# Design review: a minibinder against a bacterial Xre family regulator

The target is a bacterial Xre family transcriptional regulator.

Target sequence: MELGEKLKRIRKNLKDKTLQEVYEGTNISVSFLSDIERGKTKPSIDTLRKLADYYEVNWSDLLDVNEEEKKIDDTDLYPPGLKVLINDQHDLDPNVIEVMLAMERRAKRKPETKEDWRDYYFSIKYLMGL

Starting design, a 68-residue minibinder: PPGETPEERHRRLLEELVGSPPAQRLLARYSAARDRVFAEYPGQPEAAKARMREVVVELKREYDEAQQ

Here is the predicted structure of the unmutated complex.
Amino acid sequence: MELGEKLKRIRKNLKDKTLQEVYEGTNISVSFLSDIERGKTKPSIDTLRKLADYYEVNWSDLLDVNEEEKKIDDTDLYPPGLKVLINDQHDLDPNVIEVMLAMERRAKRKPETKEDWRDYYFSIKYLMGL
Amino acid sequence: PPGETPEERHRRLLEELVGSPPAQRLLARYSAARDRVFAEYPGQPEAAKARMREVVVELKREYDEAQQ
């Protein structure tokens, strides 16, 4: 399923929200939202993070595509610093990554660099006893 | 689930991954402390990170003691 179609389904599955309501909650224009949902433009990571936060979904919900398509676009949805970290460290626990992405969504001061994300990852892992 | 608030979804994900309300409160305390510490060190991210490493150890110790 294409990303735009998935976003449209999520919007409807979140109690039939209109594009106007999404605009009011995200400050992303109705025309841009429509273009994204129709596959006419590819949203930035920033835009996807705003939409994921608004729709109350995880990154994993947005990445639920077939494995081939997922391999091609998988890393485009992660924050840049996290992508660098994952590329450099192959043994990261995906459950910790999922938790820290959910926590980062609500953080006032978000991790930015690879080192920020590394500190975040290992802090959460340590606290969880993993 | 339909009708879930952002706060409810966050709690559910943590429950699925960490398995207990005390652990969820621990992670919430960490998040709140991180916001506070970074606000106390504007423009000084390395100092904030160093402080947070101390905070993490403290939180874990308190959590472990409470689980005894």

The binder meets the target's C-terminal region with three helices. On helix 1, Leu14 and Leu17 lie against target Val99. Helix 2 sets Leu26, Leu27 and Tyr30 on a hydrophobic patch that includes target Met103, Tyr120, Leu127 and Met128, while Arg34, Asp35 and Phe38 meet the target's Lys108–Arg109 loop. On helix 3, Lys49 and Arg53 form salt bridges with target Asp116 and Asp119, and Val56 and Lys60 rest against target Tyr126 and Leu127.

The structures, and every judgment of stronger, weaker or unchanged binding, are computed rather than measured. Each step mutates the reference, meaning the best binder so far, and residues belong to the binder unless marked as the target's.

## The hydrophobic patch and helix 1

Step 1 puts phenylalanine in place of Ala23, and there is reason to expect stronger binding. Alanine has no stable contact, whereas the ring reaches target Leu127 and Met128, plausibly burying more nonpolar surface. The binder also shifts, bringing Arg11 into a hydrogen bond with target Asn95 and a salt bridge with target Glu98. This variant becomes the reference.

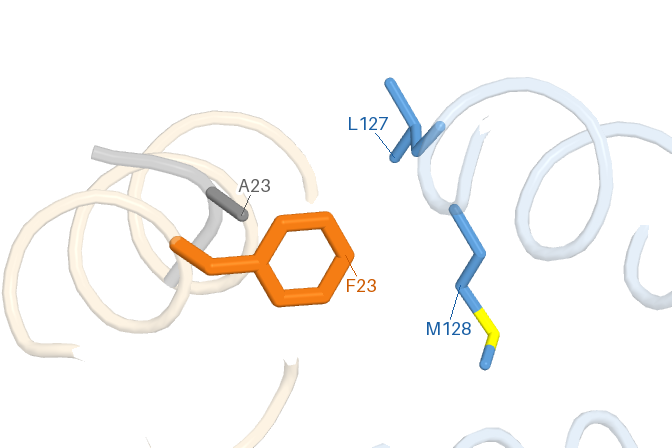
Phenylalanine (orange) in place of Ala23 (gray), with target Leu127 and Met128 (blue). Here and below, any dashes link polar atoms that lie close in one sampled model; the text counts only contacts that most of the models share.

With lysine in place of Val18 in step 2, the modelled complex seems just as tightly bound. Lysine keeps valine's contact with target Val99 and bonds to target Asn95 and Glu98, but Arg11 loses those same partners. One basic residue apparently substitutes for another, and the reference stands.

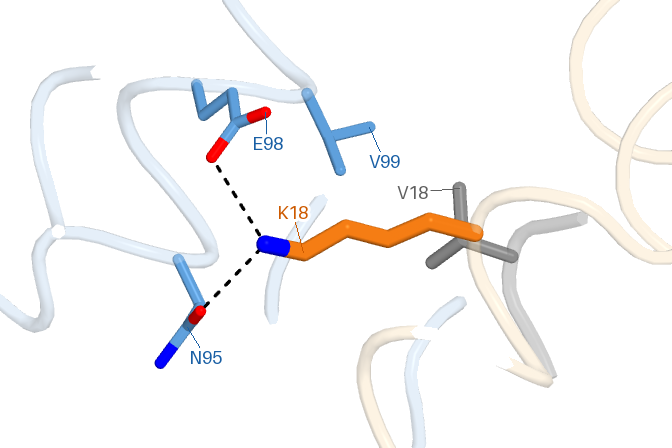
Lysine in place of Val18, with target Asn95, Glu98 and Val99.

## The acidic patch and the middle of helix 2

Step 3 puts arginine in place of both Gln24 and Lys49, and glutamate in place of Val57, giving a predicted equal of the reference. Position 24 still has no lasting contact, and position 57 still meets target Tyr126. Arg49 adds contact with target Glu115 and keeps the salt bridge to target Asp116, as suits a conserved charge. None is retained.

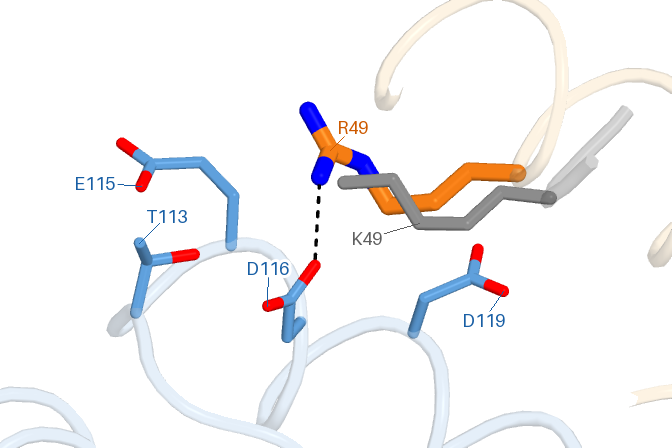
Arginine in place of Lys49, with target Glu115, Asp116 and Asp119.

In step 4, phenylalanine in place of Leu27 is predicted to impair binding greatly. Leucine touches target Val99 and Met103, while the ring meets target Met103, Tyr120 and Ile124. The binder moves and Arg11 loses its polar bonds, although His10 picks up those partners. The ring may be too bulky for the existing fit, and leucine stays.

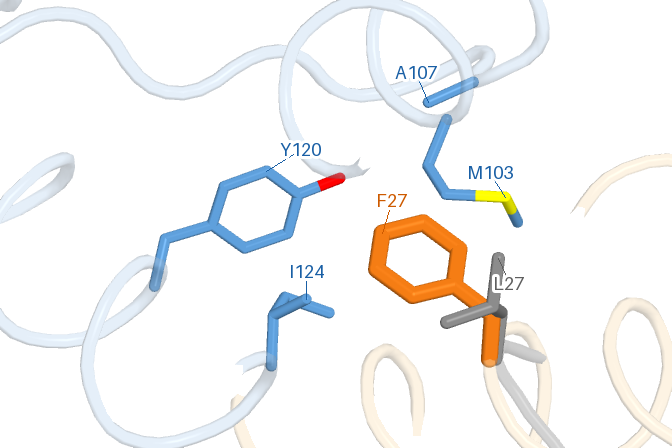
Phenylalanine in place of Leu27, with target Met103, Tyr120 and Ile124.

Step 5 combines aspartate in place of Phe23, leucine in place of Phe38 and arginine in place of Lys49, and much weaker binding is expected. Positions 38 and 49 keep their partners, but Asp23 leaves target Leu127 and Met128, and the shifted binder loses Arg11's bonds. A charge beside nonpolar residues is the likeliest cause, though it is not tested alone. The set is dropped.

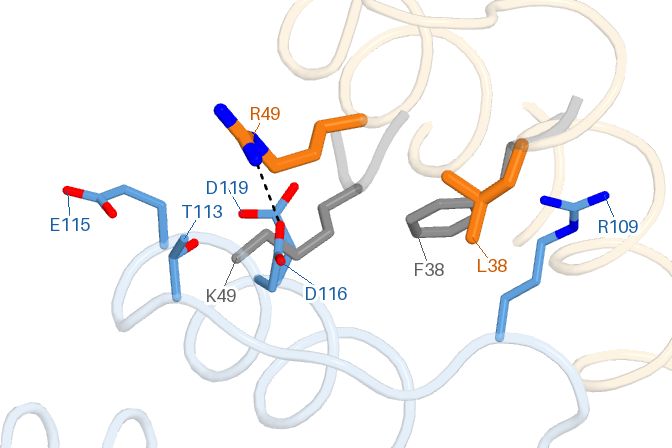
Arginine in place of Lys49 and leucine in place of Phe38, with target Arg109, Glu115, Asp116 and Asp119.

With glutamate in place of Ala32 in step 6, computed binding is about the same. Neither side chain engages the target, which probably explains the tolerance. The reference is unchanged.

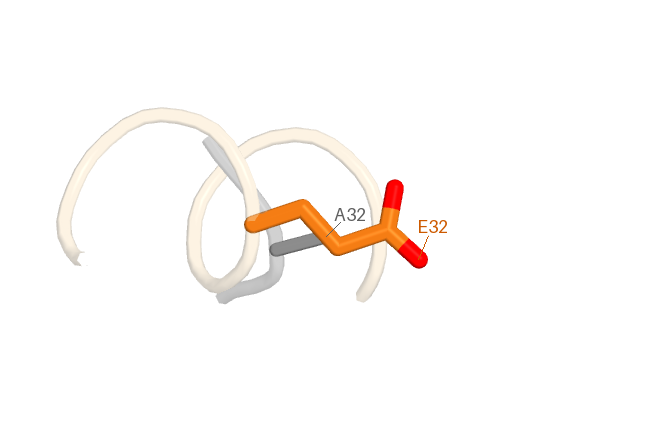
Glutamate in place of Ala32, with no target residue near enough to show.

## Around target Leu127 and Tyr120

Step 7 puts alanine in place of Lys60, and the variant is predicted to be the weaker binder. Lysine lies along target Tyr126 and Leu127, but alanine reaches only the tyrosine. Lysine's long hydrocarbon stem appears to supply useful packing, and it stays.

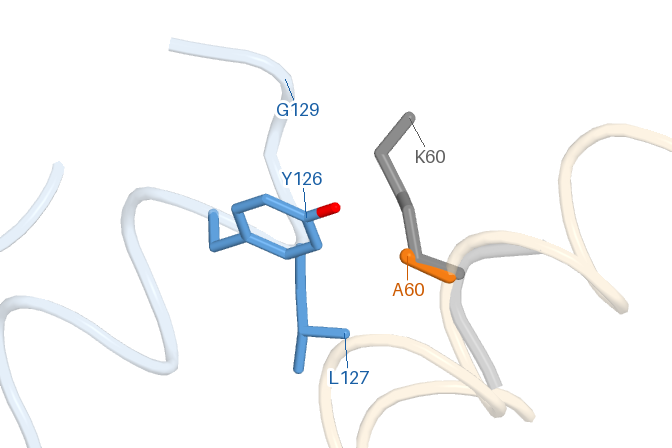
Alanine in place of Lys60, with target Tyr126 and Leu127.

In step 8, alanine in place of Leu26 and lysine in place of Arg53 sharply reduce predicted binding. Position 26 loses target Leu127, position 53 loses its salt bridge to target Asp119, and the binder shifts. Both side chains are shorter, so lost reach at either could be responsible. Neither mutation is kept.

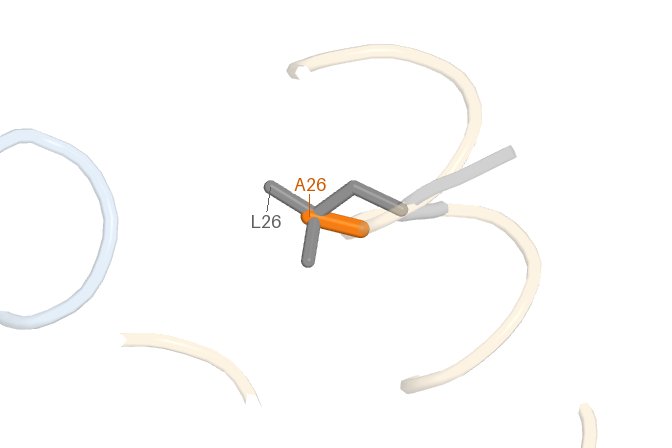
Alanine in place of Leu26, with no target residue near enough to show.

Step 9 puts tryptophan in place of Arg34 and isoleucine in place of Lys49, and there is reason to expect weaker binding. Trp34 keeps the hydrogen bond to the backbone of target Arg109 and adds contact with target Pro111 and Asp116, while Ile49 gives up the salt bridge to that aspartate. Removing two positive charges near an acidic surface may outweigh the added packing. The reference stands.

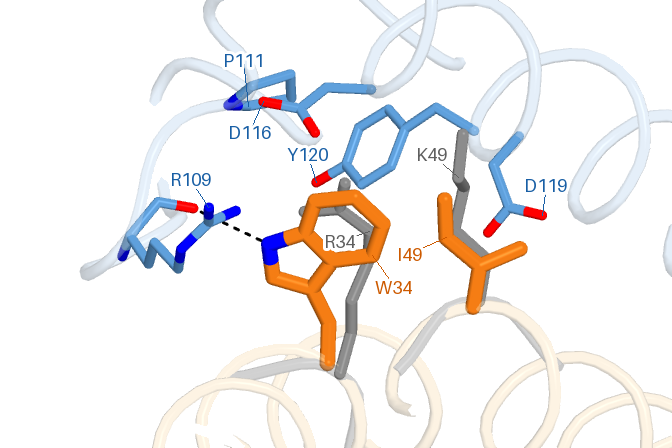
Tryptophan in place of Arg34 and isoleucine in place of Lys49, with target Arg109, Pro111, Asp116, Asp119 and Tyr120.

With valine in place of Leu17 and serine in place of Phe23 in step 10, the modelled complex seems far more loosely bound. In the reference both residues touch target Met128, and Phe23 also covers target Leu127. The variant cannot be placed reliably, so lost hydrophobic cover is only an inference. It is discarded.

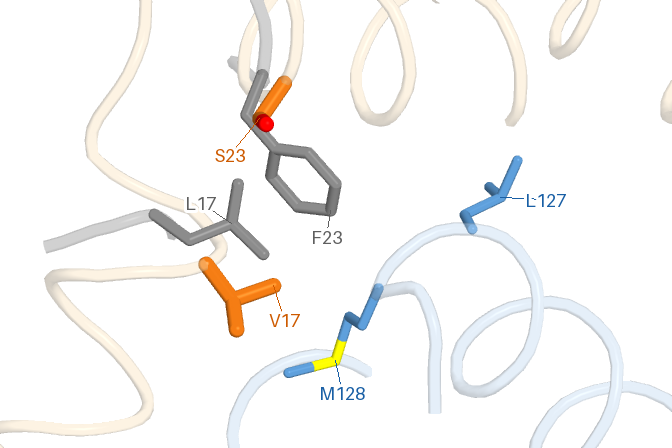
Valine in place of Leu17 and serine in place of Phe23, overlaid on the reference pose beside target Leu127 and Met128.

Step 11 puts isoleucine in place of Leu17, tyrosine in place of Leu27 and leucine in place of Val56, giving a much weaker predicted binder. Ile17 loses target Met128, while Leu56 keeps valine's partners. Tyr27 gains hydrogen bonds to target Tyr120 and the backbone of target Met103, yet the binder shifts, as with phenylalanine here. Crowding is again plausible, though the mutations cannot be separated. All are dropped.

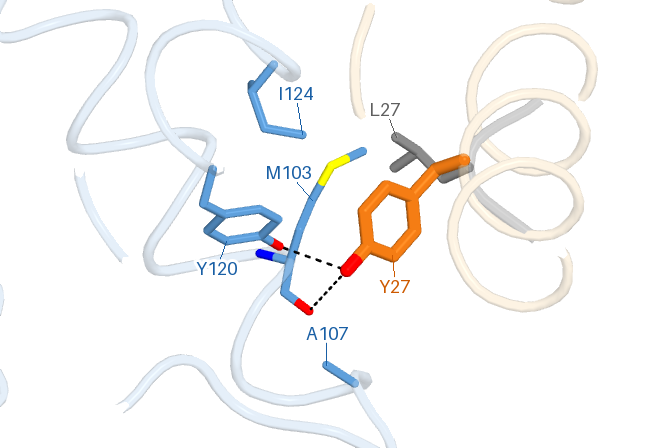
Tyrosine in place of Leu27, with target Met103, Tyr120 and Ile124.

In step 12, methionine in place of Tyr30 and arginine in place of Lys60 leave predicted binding essentially unaltered. Methionine loses target Ser123 but keeps the ring's hydrophobic partners. Arginine preserves lysine's packing and adds a hydrogen bond to the backbone of target Leu127. Both seem adequate substitutes, but neither is adopted.

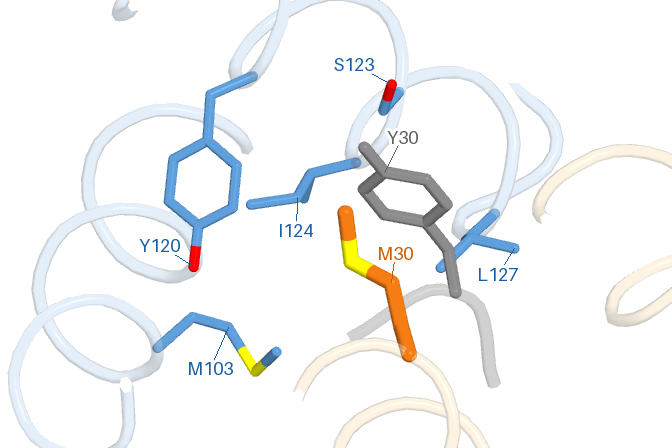
Methionine in place of Tyr30, with target Met103, Tyr120, Ser123, Ile124 and Leu127.

## The target loop and its neighboring helices

Step 13 puts aspartate in place of Ser31 and tyrosine in place of Phe38, and stronger binding is expected. Serine only grazes target Met103, whereas aspartate accepts a hydrogen bond from target Tyr120. Tyr38 stays against target Arg109. Lys49 moves its salt bridge from target Asp116 to target Asp119, which Arg53 releases. The new hydrogen bond may help, but neither mutation is isolated, and both enter the reference.

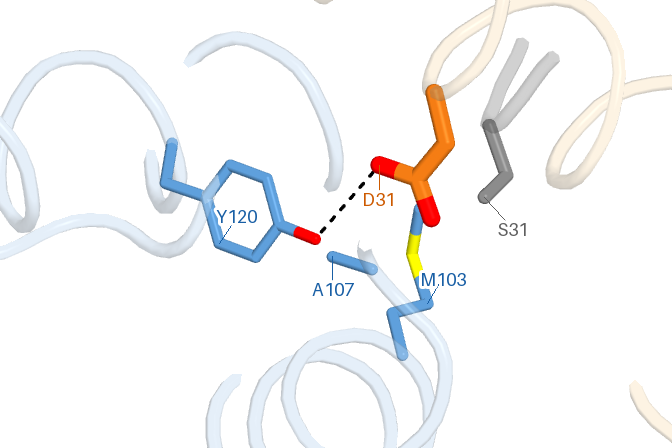
Aspartate in place of Ser31, with target Met103, Ala107 and Tyr120.

With methionine in place of Lys49 in step 14, the modelled complex seems as tightly bound as before. The salt bridge gives way to packing along target Glu115, Asp116 and Asp119, suggesting that a long neutral chain can make up for the lost charge. The reference keeps lysine.

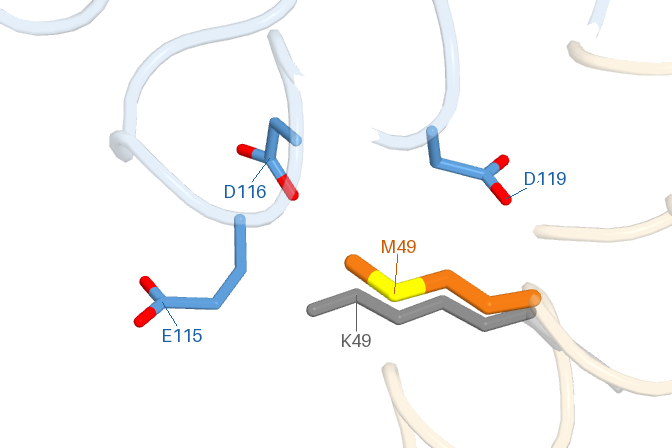
Methionine in place of Lys49, with target Glu115, Asp116 and Asp119.

Step 15 puts serine in place of Phe23 and glycine in place of Asp35, and the variant is predicted to bind far more weakly. Ser23 loses target Leu127 and Met128. Gly35 loses a hydrogen bond to the backbone of target Arg109 and may also loosen its own helix. The result fits the other losses of Phe23, and the pair is dropped.

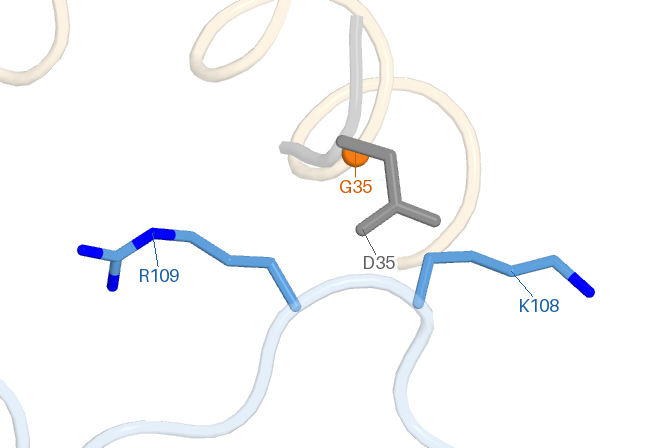
Glycine in place of Asp35, with target Lys108 and Arg109.

In step 16, phenylalanine in place of Tyr30, glutamate in place of Ala32 and methionine in place of Lys49 boost predicted binding. Phe30 keeps the ring's packing without the hydrogen bond to target Ser123, Glu32 brushes target Lys108, and Met49 lies along the acidic patch. Asp31 switches its hydrogen bond from target Tyr120 to the backbone of target Lys108. Glu32 and Met49 are each neutral in earlier references, which points to Phe30 or a combined effect, but the contacts offer no clear explanation. All three join the reference.

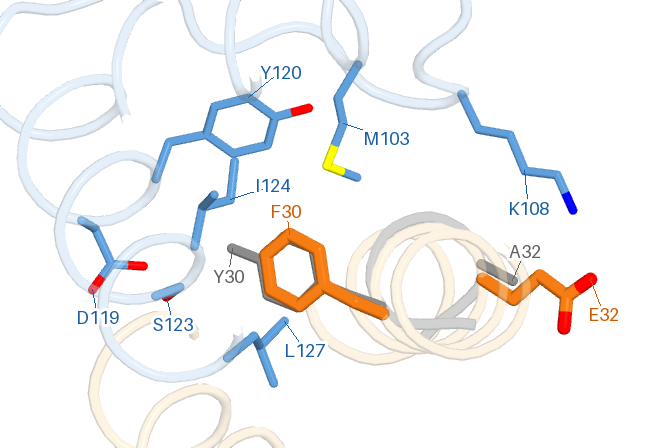
Phenylalanine in place of Tyr30 and glutamate in place of Ala32, with target Met103, Lys108, Tyr120, Ser123 and Leu127.

## The rim of the interface

Step 17 puts lysine in place of Met49 and methionine in place of Lys60, and there is reason to expect much weaker binding. The variant has no dependable placement, so the fate of the contacts with the target's acidic patch, Tyr126 and Leu127 is unknown. Earlier references carry Lys49, which casts suspicion on Met60 or the pairing. Neither is kept.

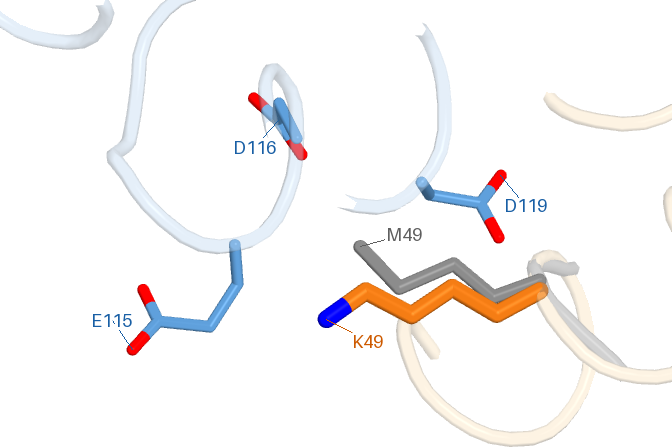
Lysine in place of Met49, overlaid on the reference pose beside target Glu115, Asp116 and Asp119.

With lysine in place of Arg11 and tryptophan in place of Tyr38 in step 18, the modelled complex seems more loosely bound. Lys11 still bonds to target Asn95 and Glu98, and Trp38 still meets target Arg109, while Asp31 returns to target Tyr120. These contacts leave the decline unexplained, and the reference stands.

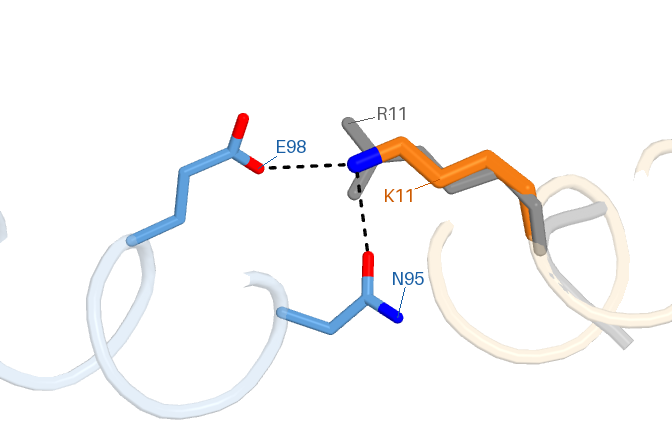
Lysine in place of Arg11, with target Asn95 and Glu98.

Step 19 puts alanine in place of Val18 and serine in place of Asp31, giving a weaker predicted binder. Ala18 scarcely reaches target Val99, and Ser31 loses the hydrogen bond to the backbone of target Lys108. Either shortening could matter, and both are discarded.

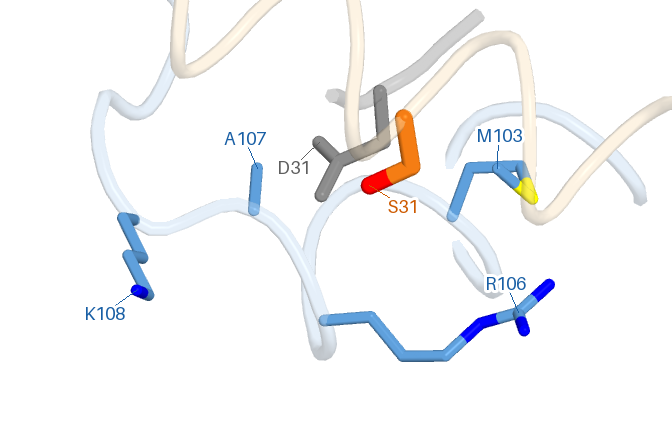
Serine in place of Asp31, with target Met103, Ala107 and Lys108.

## The whole interface

The best design comes from step 16 and is predicted to bind far more strongly than the start. It carries Phe23, Phe30, Asp31, Glu32, Tyr38 and Met49.

Final sequence: PPGETPEERHRRLLEELVGSPPFQRLLARFDEARDRVYAEYPGQPEAAMARMREVVVELKREYDEAQQ

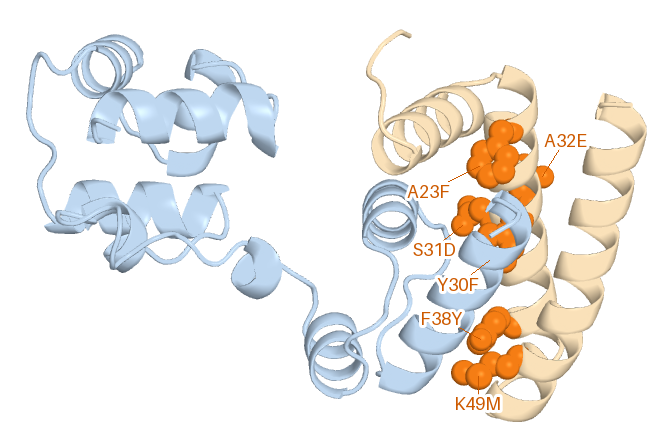
The final complex, with the target pale blue, the binder pale orange and the side chains that differ from the start as orange spheres.

The predictions favor a hydrophobic center over target Met103, Leu127 and Met128, built from phenylalanine at binder position 23, leucines at 17, 26 and 27, and a large nonpolar side chain at 30. Around it they favor Arg11 facing target Asn95 and Glu98, enough length at 18 to reach target Val99, and a long basic residue at 60 along target Tyr126 and Leu127. Asp31, Arg34, Asp35 and Tyr38 are the preferred set at the target loop, although their separate contributions are unresolved. Position 49 accepts lysine, arginine or methionine.

The predictions argue against aromatic rings at 27, even when they add contacts, and against alanine at 60. They also disfavor small or charged residues at 23, though that evidence comes partly from combined mutations.